The target is the Fe-S cluster assembly protein HesB.

Target sequence: MLTLTENASMAVKSIVEQVPDAPQGGLRIRDTGSAETGFELGVSPQPETTDAVVEVEGARVFLDAGAALALDDKILDAQMEQDGSVRFALAVQG

Starting antibody Fv, with each chain numbered sequentially: VH: EVTLKESGPALVKPTQTLTLTCTFSGFSDEYTIDIDGWIRQPPGKALEWLANILGYDYKRYNPSLKNRLTISKDTSKNQVVLTMTNMDPVDTATYYCARLFMYGRGVWGQGTMVTVSS VL: DIQMTQSPSSLSASVGDRVTITCLASEDIDNYVAWYQQKPGKAPKLLIYAASNLQSGVPSRFSGSGSGTDYTLTISSLQPEDFATYYCQQYLYGTSTFGGGTKVEIK

Modelled complex:
């Protein structure tokens, strides 16, 4: 199961607040099927029926089937950049 | 540094569909959530927002134009595409694409002039 | 939808003057306000974001203030290169609405 750092949980909640009609909203991670491209990040008001859902302290992450499999042993982290953006990183658990 | 460039036709006939492409370059991090959007400016008039896309999937449209607009994003090509149907001479404007983070920091393309006339 | 009422629509001022431009939002926008400078034939340039944060590379004579529905751009000492049109923009909830613009003319 994908895990989130405290920074990632805070970042996900902050991003989802920009979706006003979606109290169940979350960050969606989609597997592109390409090793070069990896994953794509989006914001969804609700999970798709086949998504895996990870919820930590009100932060929700929705994973498509490919992402759920590939990220089972990973950590999602985030940091605020100096330009005000939020950048996410996927860490390997060794 | 991120740069943006609009591409598409400079002349469109009334009733035709306009398709504009914004191509992003100069960045390497694929794990960000960005707001990408389109804004137009008729000659001598104010800026008018058209559409935004948040990440790859969450879309917002100017309510007065929503029937005519479609925005999409292809992350693998670093492109954001706007389609606007049923063009009319009043839609003659400079069209800009822009990238805006959730907290207001942004960069704009140089703009492309689109003229709608027969 | 959220409307932004910007005033004045134009002004003339001398070099060294303090200039104040105001935007009123139709509802509380929680500091989700950006300010832009646009010169003829050019794309808008971001000056201020999040109501009061100065964009990198923008001179410190530019400042933003306000809260709730009332927001202000101030140029503390107008310079000849500040001839431009200025726009406010709300960006709450992933939308955008621009004010009508303020044309600043240098005497």
């Amino acid at each position: 199961m994908l895990t989130l750092t405290e920074n990632a949980s805070m970042a996900v909640k902050s991003i989802v607040e920009q979706v006003p009609d979606a109290p169940q909203g979350g960050l969606r991670i989609r597997d592109t099927g390409s090793a070069e491209t990896g994953f794509e990040l989006g914001v969804s008001p609700q999970p798709e029926t086949t998504d895996a859902v990870v919820e930590v302290e009100g932060a929700r992450v929705f994973l498509d089937a490919g992402a759920a499999l590939a990220l089972d042993d990973k950590i999602l982290d985030a940091q605020m950049e100096q330009d005000g953006s939020v950048r996410f990183a996927l860490a390997v658990q060794g | 540094e991120v740069t943006l460039k609009e591409s598409g036709p400079a002349l469109v006939k009334p009733t035709q569909t306009l398709t504009l492409t914004c191509t992003f370059s100069g960045f390497s991090d694929e794990y960000t959530i960005d707001i990408d959007g389109w804004i137009r400016q008729p000659p001598g008039k104010a800026l008018e927002w058209l559409a935004n896309i948040l990440g790859y999937d969450y879309k917002r449209y100017n309510p007065s134009l929503k029937n005519r607009l479609t925005i999409s994003k292809d992350t693998s090509k670093n492109q954001v595409v706007l389609t606007m149907t049923n063009m009319d001479p009043v839609d003659t404007a400079t069209y800009y694409c822009a990238r805006l983070f959730m907290y207001g920091r942004g960069v704009w393309g140089q703009g492309t002039m689109v003229t709608v006339s027969s | 939808d959220i409307q932004m009422t910007q005033s004045p629509s134009s002004l003339s001022a001398s070099v060294g003057d303090r200039v104040t431009i105001t935007c009123l939002a139709s509802e509380d926008i929680d500091n989700y306000v950006a300010w832009y400078q646009q010169k003829p034939g050019k794309a808008p340039k971001l000056l201020i974001y999040a109501a009061s944060n100065l964009q990198s590379g923008v001179p410190s004579r530019f400042s933003g203030s306000g809260s709730g529905t009332d927001y202000t751009l101030t140029i503390s000492s107008l310079q000849p290169e500040d001839f431009a049109t200025y726009y406010c923009q709300q960006y709450l909830y992933g939308t955008s609405t621009f004010g009508g613009g303020t044309k600043v003319e240098i005497k």

Every structure and outcome here is a computed prediction, and nothing has been measured in a lab.

Is it true that the heavy Y31F+Y56K mutant is predicted to bind more poorly than the starting design? Yes, far more poorly. Heavy Tyr31, in CDR-H1, lies against the target's Phe39, Phe88 and Leu90 and pairs backbones with Phe88. Heavy Tyr56, in CDR-H2, hydrogen-bonds to target Arg28, pairs backbones with Leu41, and covers Arg30 and the strand from Glu40 to Gly42. The mutant cannot be placed reliably on the target, and the blame cannot be divided between its two mutations.

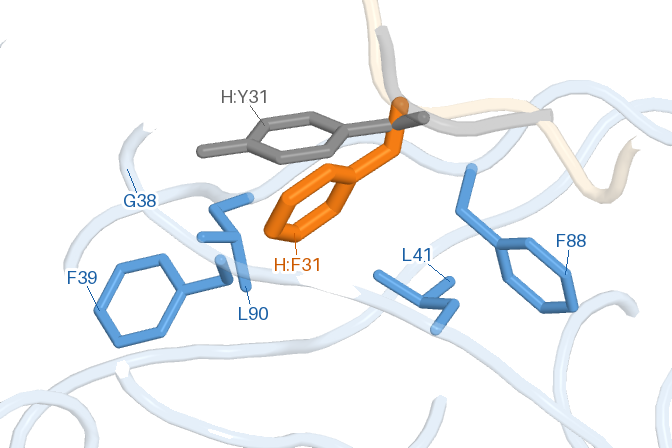
Heavy Y31F near target Phe39, Phe88 and Leu90, with the old side chain gray, the new one orange and target residues blue. These views use one predicted model apiece and draw its polar contacts as dashes; a bond that most other predictions lack is treated as absent in the text.

Would heavy Y103F be preferred over the starting design for engaging the target? Yes, it is predicted to bind better. In CDR-H3, tyrosine only grazes target Gly84 and Val86, whereas phenylalanine settles against both, along with Ser14 and Met80. This largely nonpolar patch probably accepts a ring more readily with no hydroxyl to bury. The backbone of light Gly94 also gains a hydrogen bond to target Gln18. The mutation is carried forward.

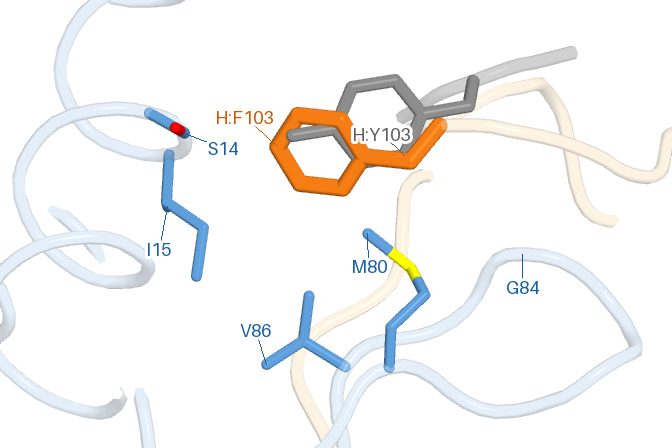
Heavy Y103F with target Ser14, Met80, Gly84 and Val86.

Should heavy Y31H be considered a downgrade from the best design so far? Yes, a large predicted downgrade. Tyrosine rests on target Phe88 and shares a backbone hydrogen bond with it, but with histidine no convincing complex emerges. Histidine has the same backbone, so the likely problem is that its smaller, more polar ring suits this hydrophobic surface poorly.

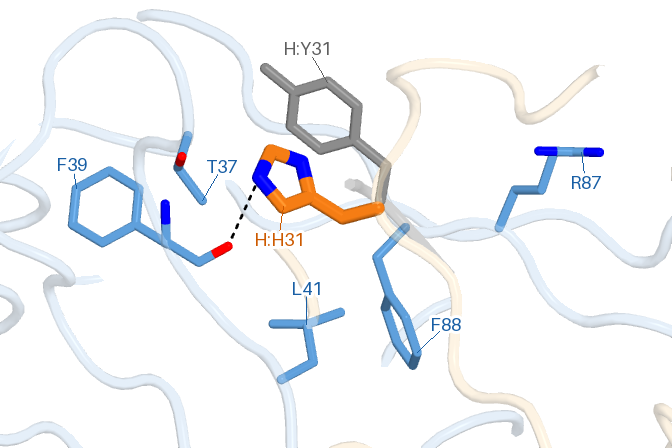
Heavy Y31H with target Phe39, Leu41 and Phe88.

Is heavy Y56E an improvement or a regression from the best design so far? A severe regression in predicted binding. Tyrosine lies across target Arg30 and Glu40 to Gly42, hydrogen-bonding to Arg28 and Leu41, while the glutamate mutant has no dependable placement. An acid might seem a natural partner for two arginines, but it lacks the ring's broad face and may be repelled by target Glu40.

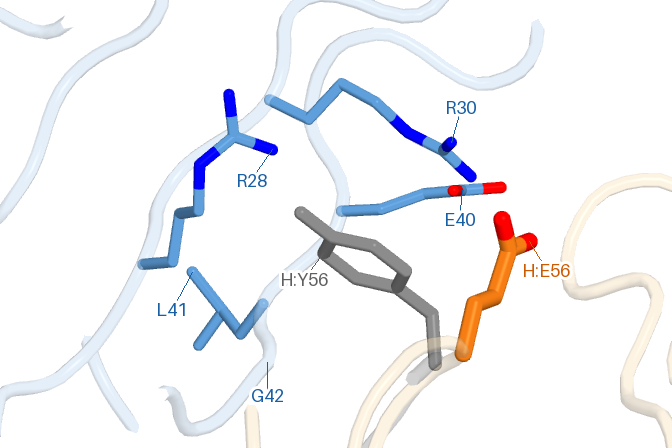
Heavy Y56E laid onto the earlier design's pose, with target Arg28, Arg30 and Glu40.

Is it true that heavy D57N is expected to bind more poorly than the best design so far? No, it is predicted to bind more strongly. This CDR-H2 residue keeps its hydrogen bond to the backbone of target Val43 and adds one to Ser44, although heavy Ile33 loses touch with Val43. Asparagine is about the size of aspartate, and its ability to donate as well as accept hydrogen bonds may explain the gain. D57N joins Y103F in the design.

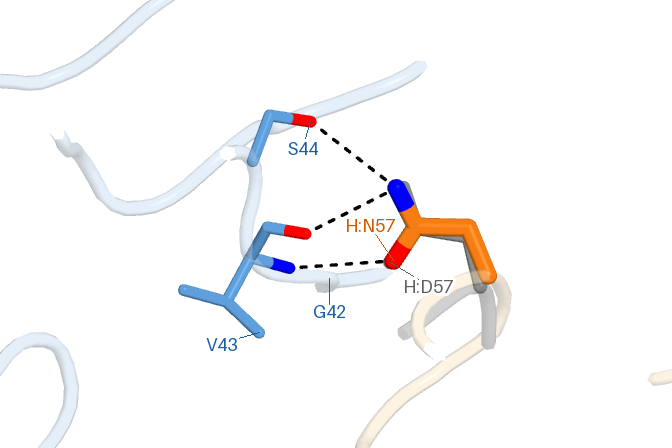
Heavy D57N with target Gly42, Val43 and Ser44.

Would heavy Y56S be preferred over the best design so far? No, the tyrosine version is predicted to bind far better. With serine, the antibody finds no well-defined position. Serine keeps a hydroxyl, but it is probably too short to reach target Arg28 or to cover the strand around Leu41 as tyrosine does.

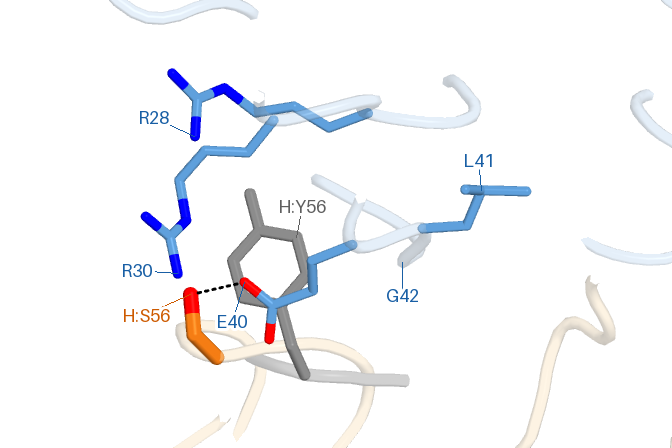
Heavy Y56S with target Arg28, Arg30 and Leu41.

Should heavy Y56M count as a downgrade from the best design so far? Yes, predicted binding falls steeply. Tyrosine's contacts around target Arg28, Arg30 and Leu41 give way to an uncertain complex. Methionine offers hydrophobic bulk without a flat ring or a hydroxyl. Taken with serine and glutamate, this suggests that the site wants tyrosine's combination of shape and hydrogen bonding.

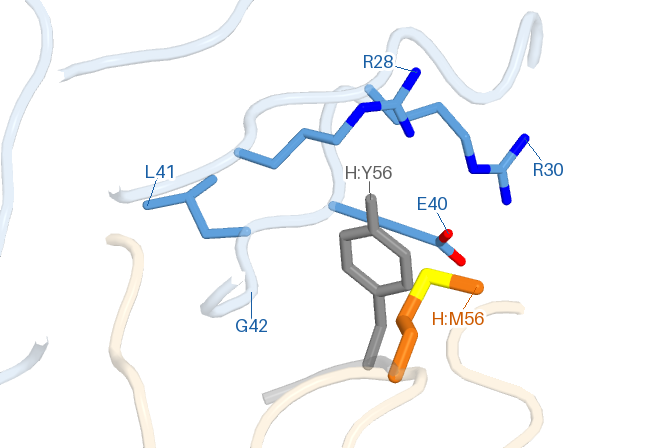
Heavy Y56M with target Arg28, Arg30, Glu40 and Leu41.

Is heavy N57F+F103L an improvement or a regression from the best design so far? A large predicted regression. Heavy Phe57 gives up asparagine's hydrogen bonds to target Val43 and Ser44 and moves onto Arg28, Arg30, Leu41 and Gly42. There it seems to crowd heavy Tyr56, which loses its hydrogen bonds and its contact with target Arg30. Meanwhile, heavy Leu103 retains only Gly84 from phenylalanine's patch of the target. Heavy Ile33 gains target Leu27 and Phe88, evidently too little to compensate. Either mutation, or both, could be responsible.

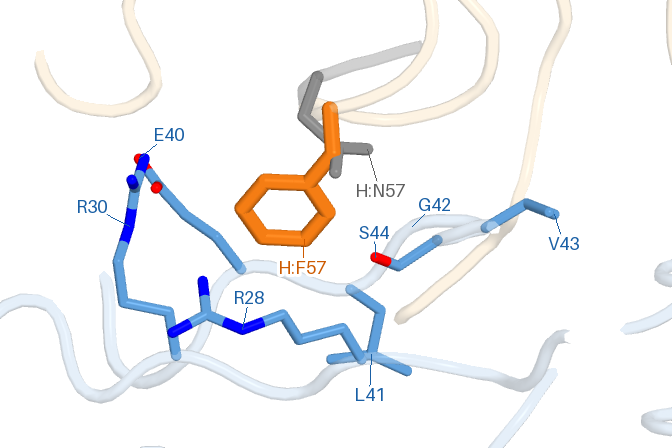
Heavy N57F with target Arg28, Arg30 and Glu40 through Ser44.

Is it true that light Y49D is predicted to bind more poorly than the best design so far? No, computed binding is comparable. The framework tyrosine leans on Asp83 in a target loop, while aspartate makes no lasting contact. That interaction appears to contribute little, and the design keeps its tyrosine.

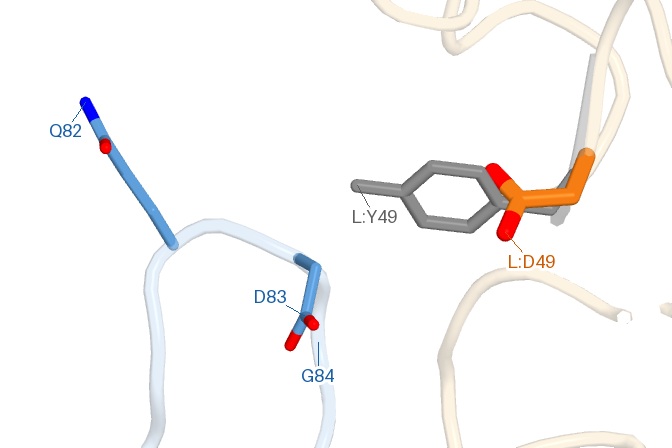
Light Y49D with target Gln82, Asp83 and Gly84.

Would heavy Y58R be preferred over the best design so far? No, it is predicted to bind far worse. Heavy Tyr58, in CDR-H2, sits against target Val19 and Val43, and the arginine mutant cannot be positioned with any certainty. Two valines plausibly make a better home for an aromatic ring than for a flexible, charged side chain.

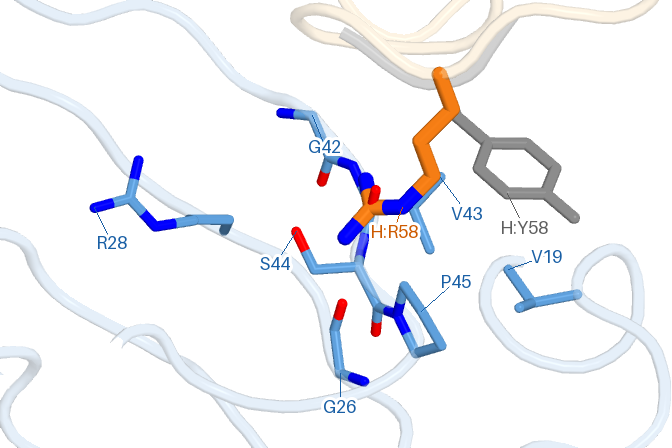
Heavy Y58R laid onto the earlier design's pose, with target Val19, Arg28 and Val43.

Should light Y32R be considered a downgrade from the best design so far? No, it is a predicted upgrade. In CDR-L1, tyrosine touches and hydrogen-bonds to Gln18 on a target helix. Arginine instead forms a salt bridge with neighboring Glu17, while heavy Leu54 picks up contact with Gln18. The benefit may come from adding a charge pair while that glutamine stays covered. The mutation is kept.

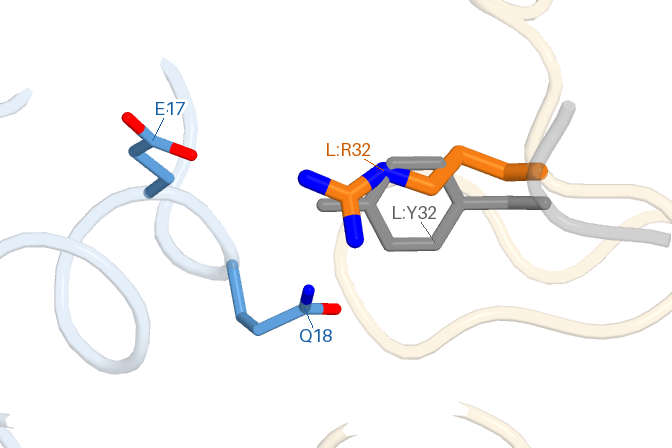
Light Y32R with target Glu17 and Gln18.

Is heavy R105Y an improvement or a regression from the best design so far? Neither, as predicted binding is on par. The CDR-H3 arginine lies against target Asp83, whereas tyrosine has no consistent partner, and the antibody shifts. Heavy Thr3 now meets Asp83, and heavy Asp29 replaces heavy Glu30 in a salt bridge with target Arg87. Heavy Tyr31 trades packing against target Phe39 for a hydrogen bond to its backbone. These exchanges seem to cancel, and the mutation is not kept.

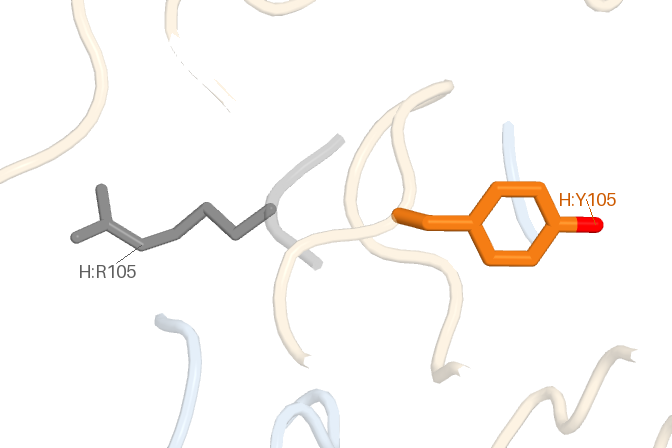
Heavy R105Y with the old binder laid onto the new pose and no target residue close enough to draw.

Is it true that heavy G55H is expected to bind more poorly than the best design so far? Yes, the prediction is much worse. This CDR-H2 glycine only brushes target Leu41 and Gly42, yet histidine leaves no credible complex. Such faint contacts do not explain the loss. There may be no room for a side chain, or the loop may need glycine's flexibility to position heavy Tyr56.

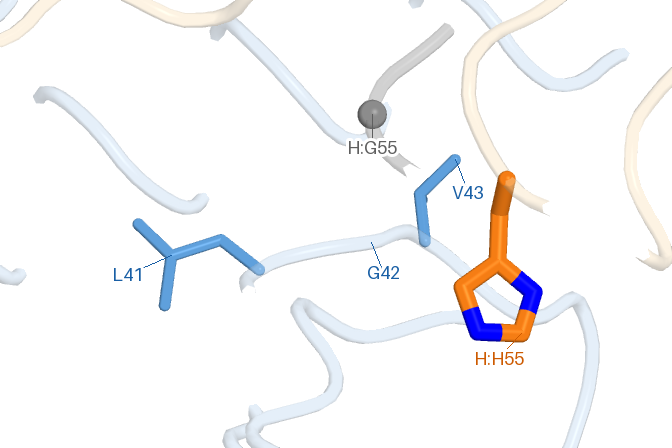
Heavy G55H laid onto the earlier design's pose, with target Leu41, Gly42 and Val43.

Would heavy E30W+R105Y be preferred over the best design so far? No, the existing design is predicted to bind far better. In CDR-H1, glutamate's salt bridge to target Arg87 gives way to tryptophan lying on Phe39, and heavy position 105 again loses target Asp83. The antibody shifts, bringing heavy Leu54 onto target Ile15 and heavy Phe101 onto Met80 and Val86. In exchange, heavy Met102 leaves target Ile15, and heavy Phe103 leaves Gly84 and Val86. Since R105Y alone is neutral, the bulky tryptophan is the likely cause, at least in this pairing.

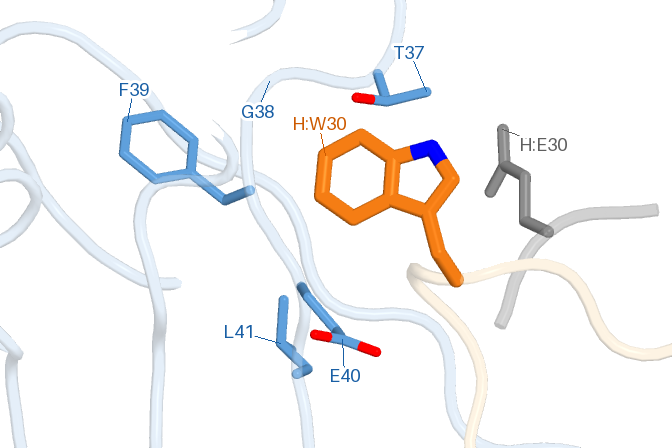
Heavy E30W with the old binder laid onto the new pose, near target Thr37, Phe39 and Leu41.

Should heavy E30P+Y56K count as a downgrade from the best design so far? Yes, a major predicted downgrade. The mutant removes both the glutamate paired with target Arg87 and the tyrosine bonded to Arg28, and no trustworthy arrangement remains. Lysine would bring positive charge near target Arg28 and Arg30, while proline could distort CDR-H1. The other results at heavy position 56 suggest that losing tyrosine would be enough, but neither mutation is tested alone.

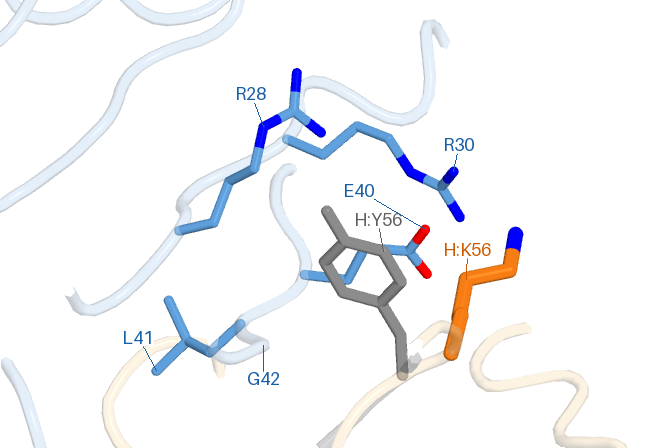
Heavy Y56K laid onto the earlier design's pose, with target Arg28, Arg30 and Glu40.

Is heavy D34S+R105G an improvement or a regression from the best design so far? An improvement in predicted binding. In CDR-H1, serine contacts target Ser85 where aspartate has no stable partner. In CDR-H3, arginine's contact with target Asp83 dwindles to glycine skimming Gln82 to Gly84. Heavy Ile33 gains a backbone pairing with target Val86, heavy Val2 reaches Asp83, and heavy Ile35 reaches Gln18. Heavy Glu30 loses its salt bridge to target Arg87, and heavy Phe103 loses Gly84. Smaller side chains may let the antibody settle closer to this loop and strand, though neither mutation can take sole credit. Both are kept.

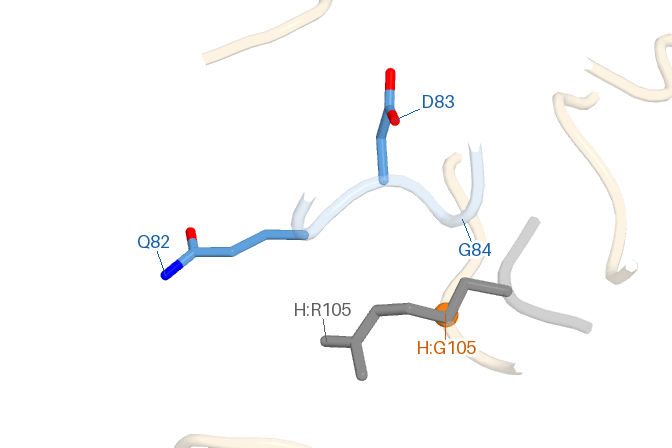
Heavy R105G with target Gln82, Asp83 and Gly84.

The best design overall combines heavy D34S+D57N+Y103F+R105G with light Y32R. It is predicted to bind far better than the start, with a confidently modelled interface.

Final sequence: VH: EVTLKESGPALVKPTQTLTLTCTFSGFSDEYTISIDGWIRQPPGKALEWLANILGYNYKRYNPSLKNRLTISKDTSKNQVVLTMTNMDPVDTATYYCARLFMFGGGVWGQGTMVTVSS VL: DIQMTQSPSSLSASVGDRVTITCLASEDIDNRVAWYQQKPGKAPKLLIYAASNLQSGVPSRFSGSGSGTDYTLTISSLQPEDFATYYCQQYLYGTSTFGGGTKVEIK

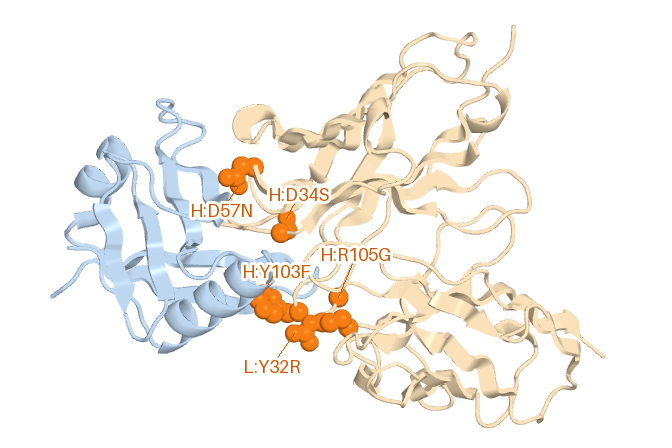
The whole final complex, with the target pale blue, the binder pale orange and side chains that differ from the start as orange spheres.

What does HesB want from a binder? The predictions favor aromatic rings on its strands, supported by backbone pairing with target Leu41, Val86 and Phe88. Heavy Tyr31 covers the target's Phe39, Phe88 and Leu90, heavy Tyr56 spans Arg28, Arg30 and Glu40 to Gly42, and heavy Tyr58 rests on Val19 and Val43. Phenylalanine is preferred to tyrosine at heavy 103, beside target Met80 and Val86. Nonpolar heavy Ile33, Leu54 and Met102 gather around target Ile15, though none of them is varied here.

Around this core, the predictions favor asparagine at heavy 57 and arginine at light 32, although their new bonds to target Ser44 and Glu17 are not evident in the final complex. They also favor small residues at heavy 34 and 105, taken together. Light Tyr49 and the salt bridge from heavy Glu30 look dispensable. The changes they argue against are replacing the tyrosines at heavy 31, 56 and 58, enlarging heavy Gly55 and, less certainly, putting bulky rings at heavy 30 or 57, where new contacts appear to come at the expense of better ones.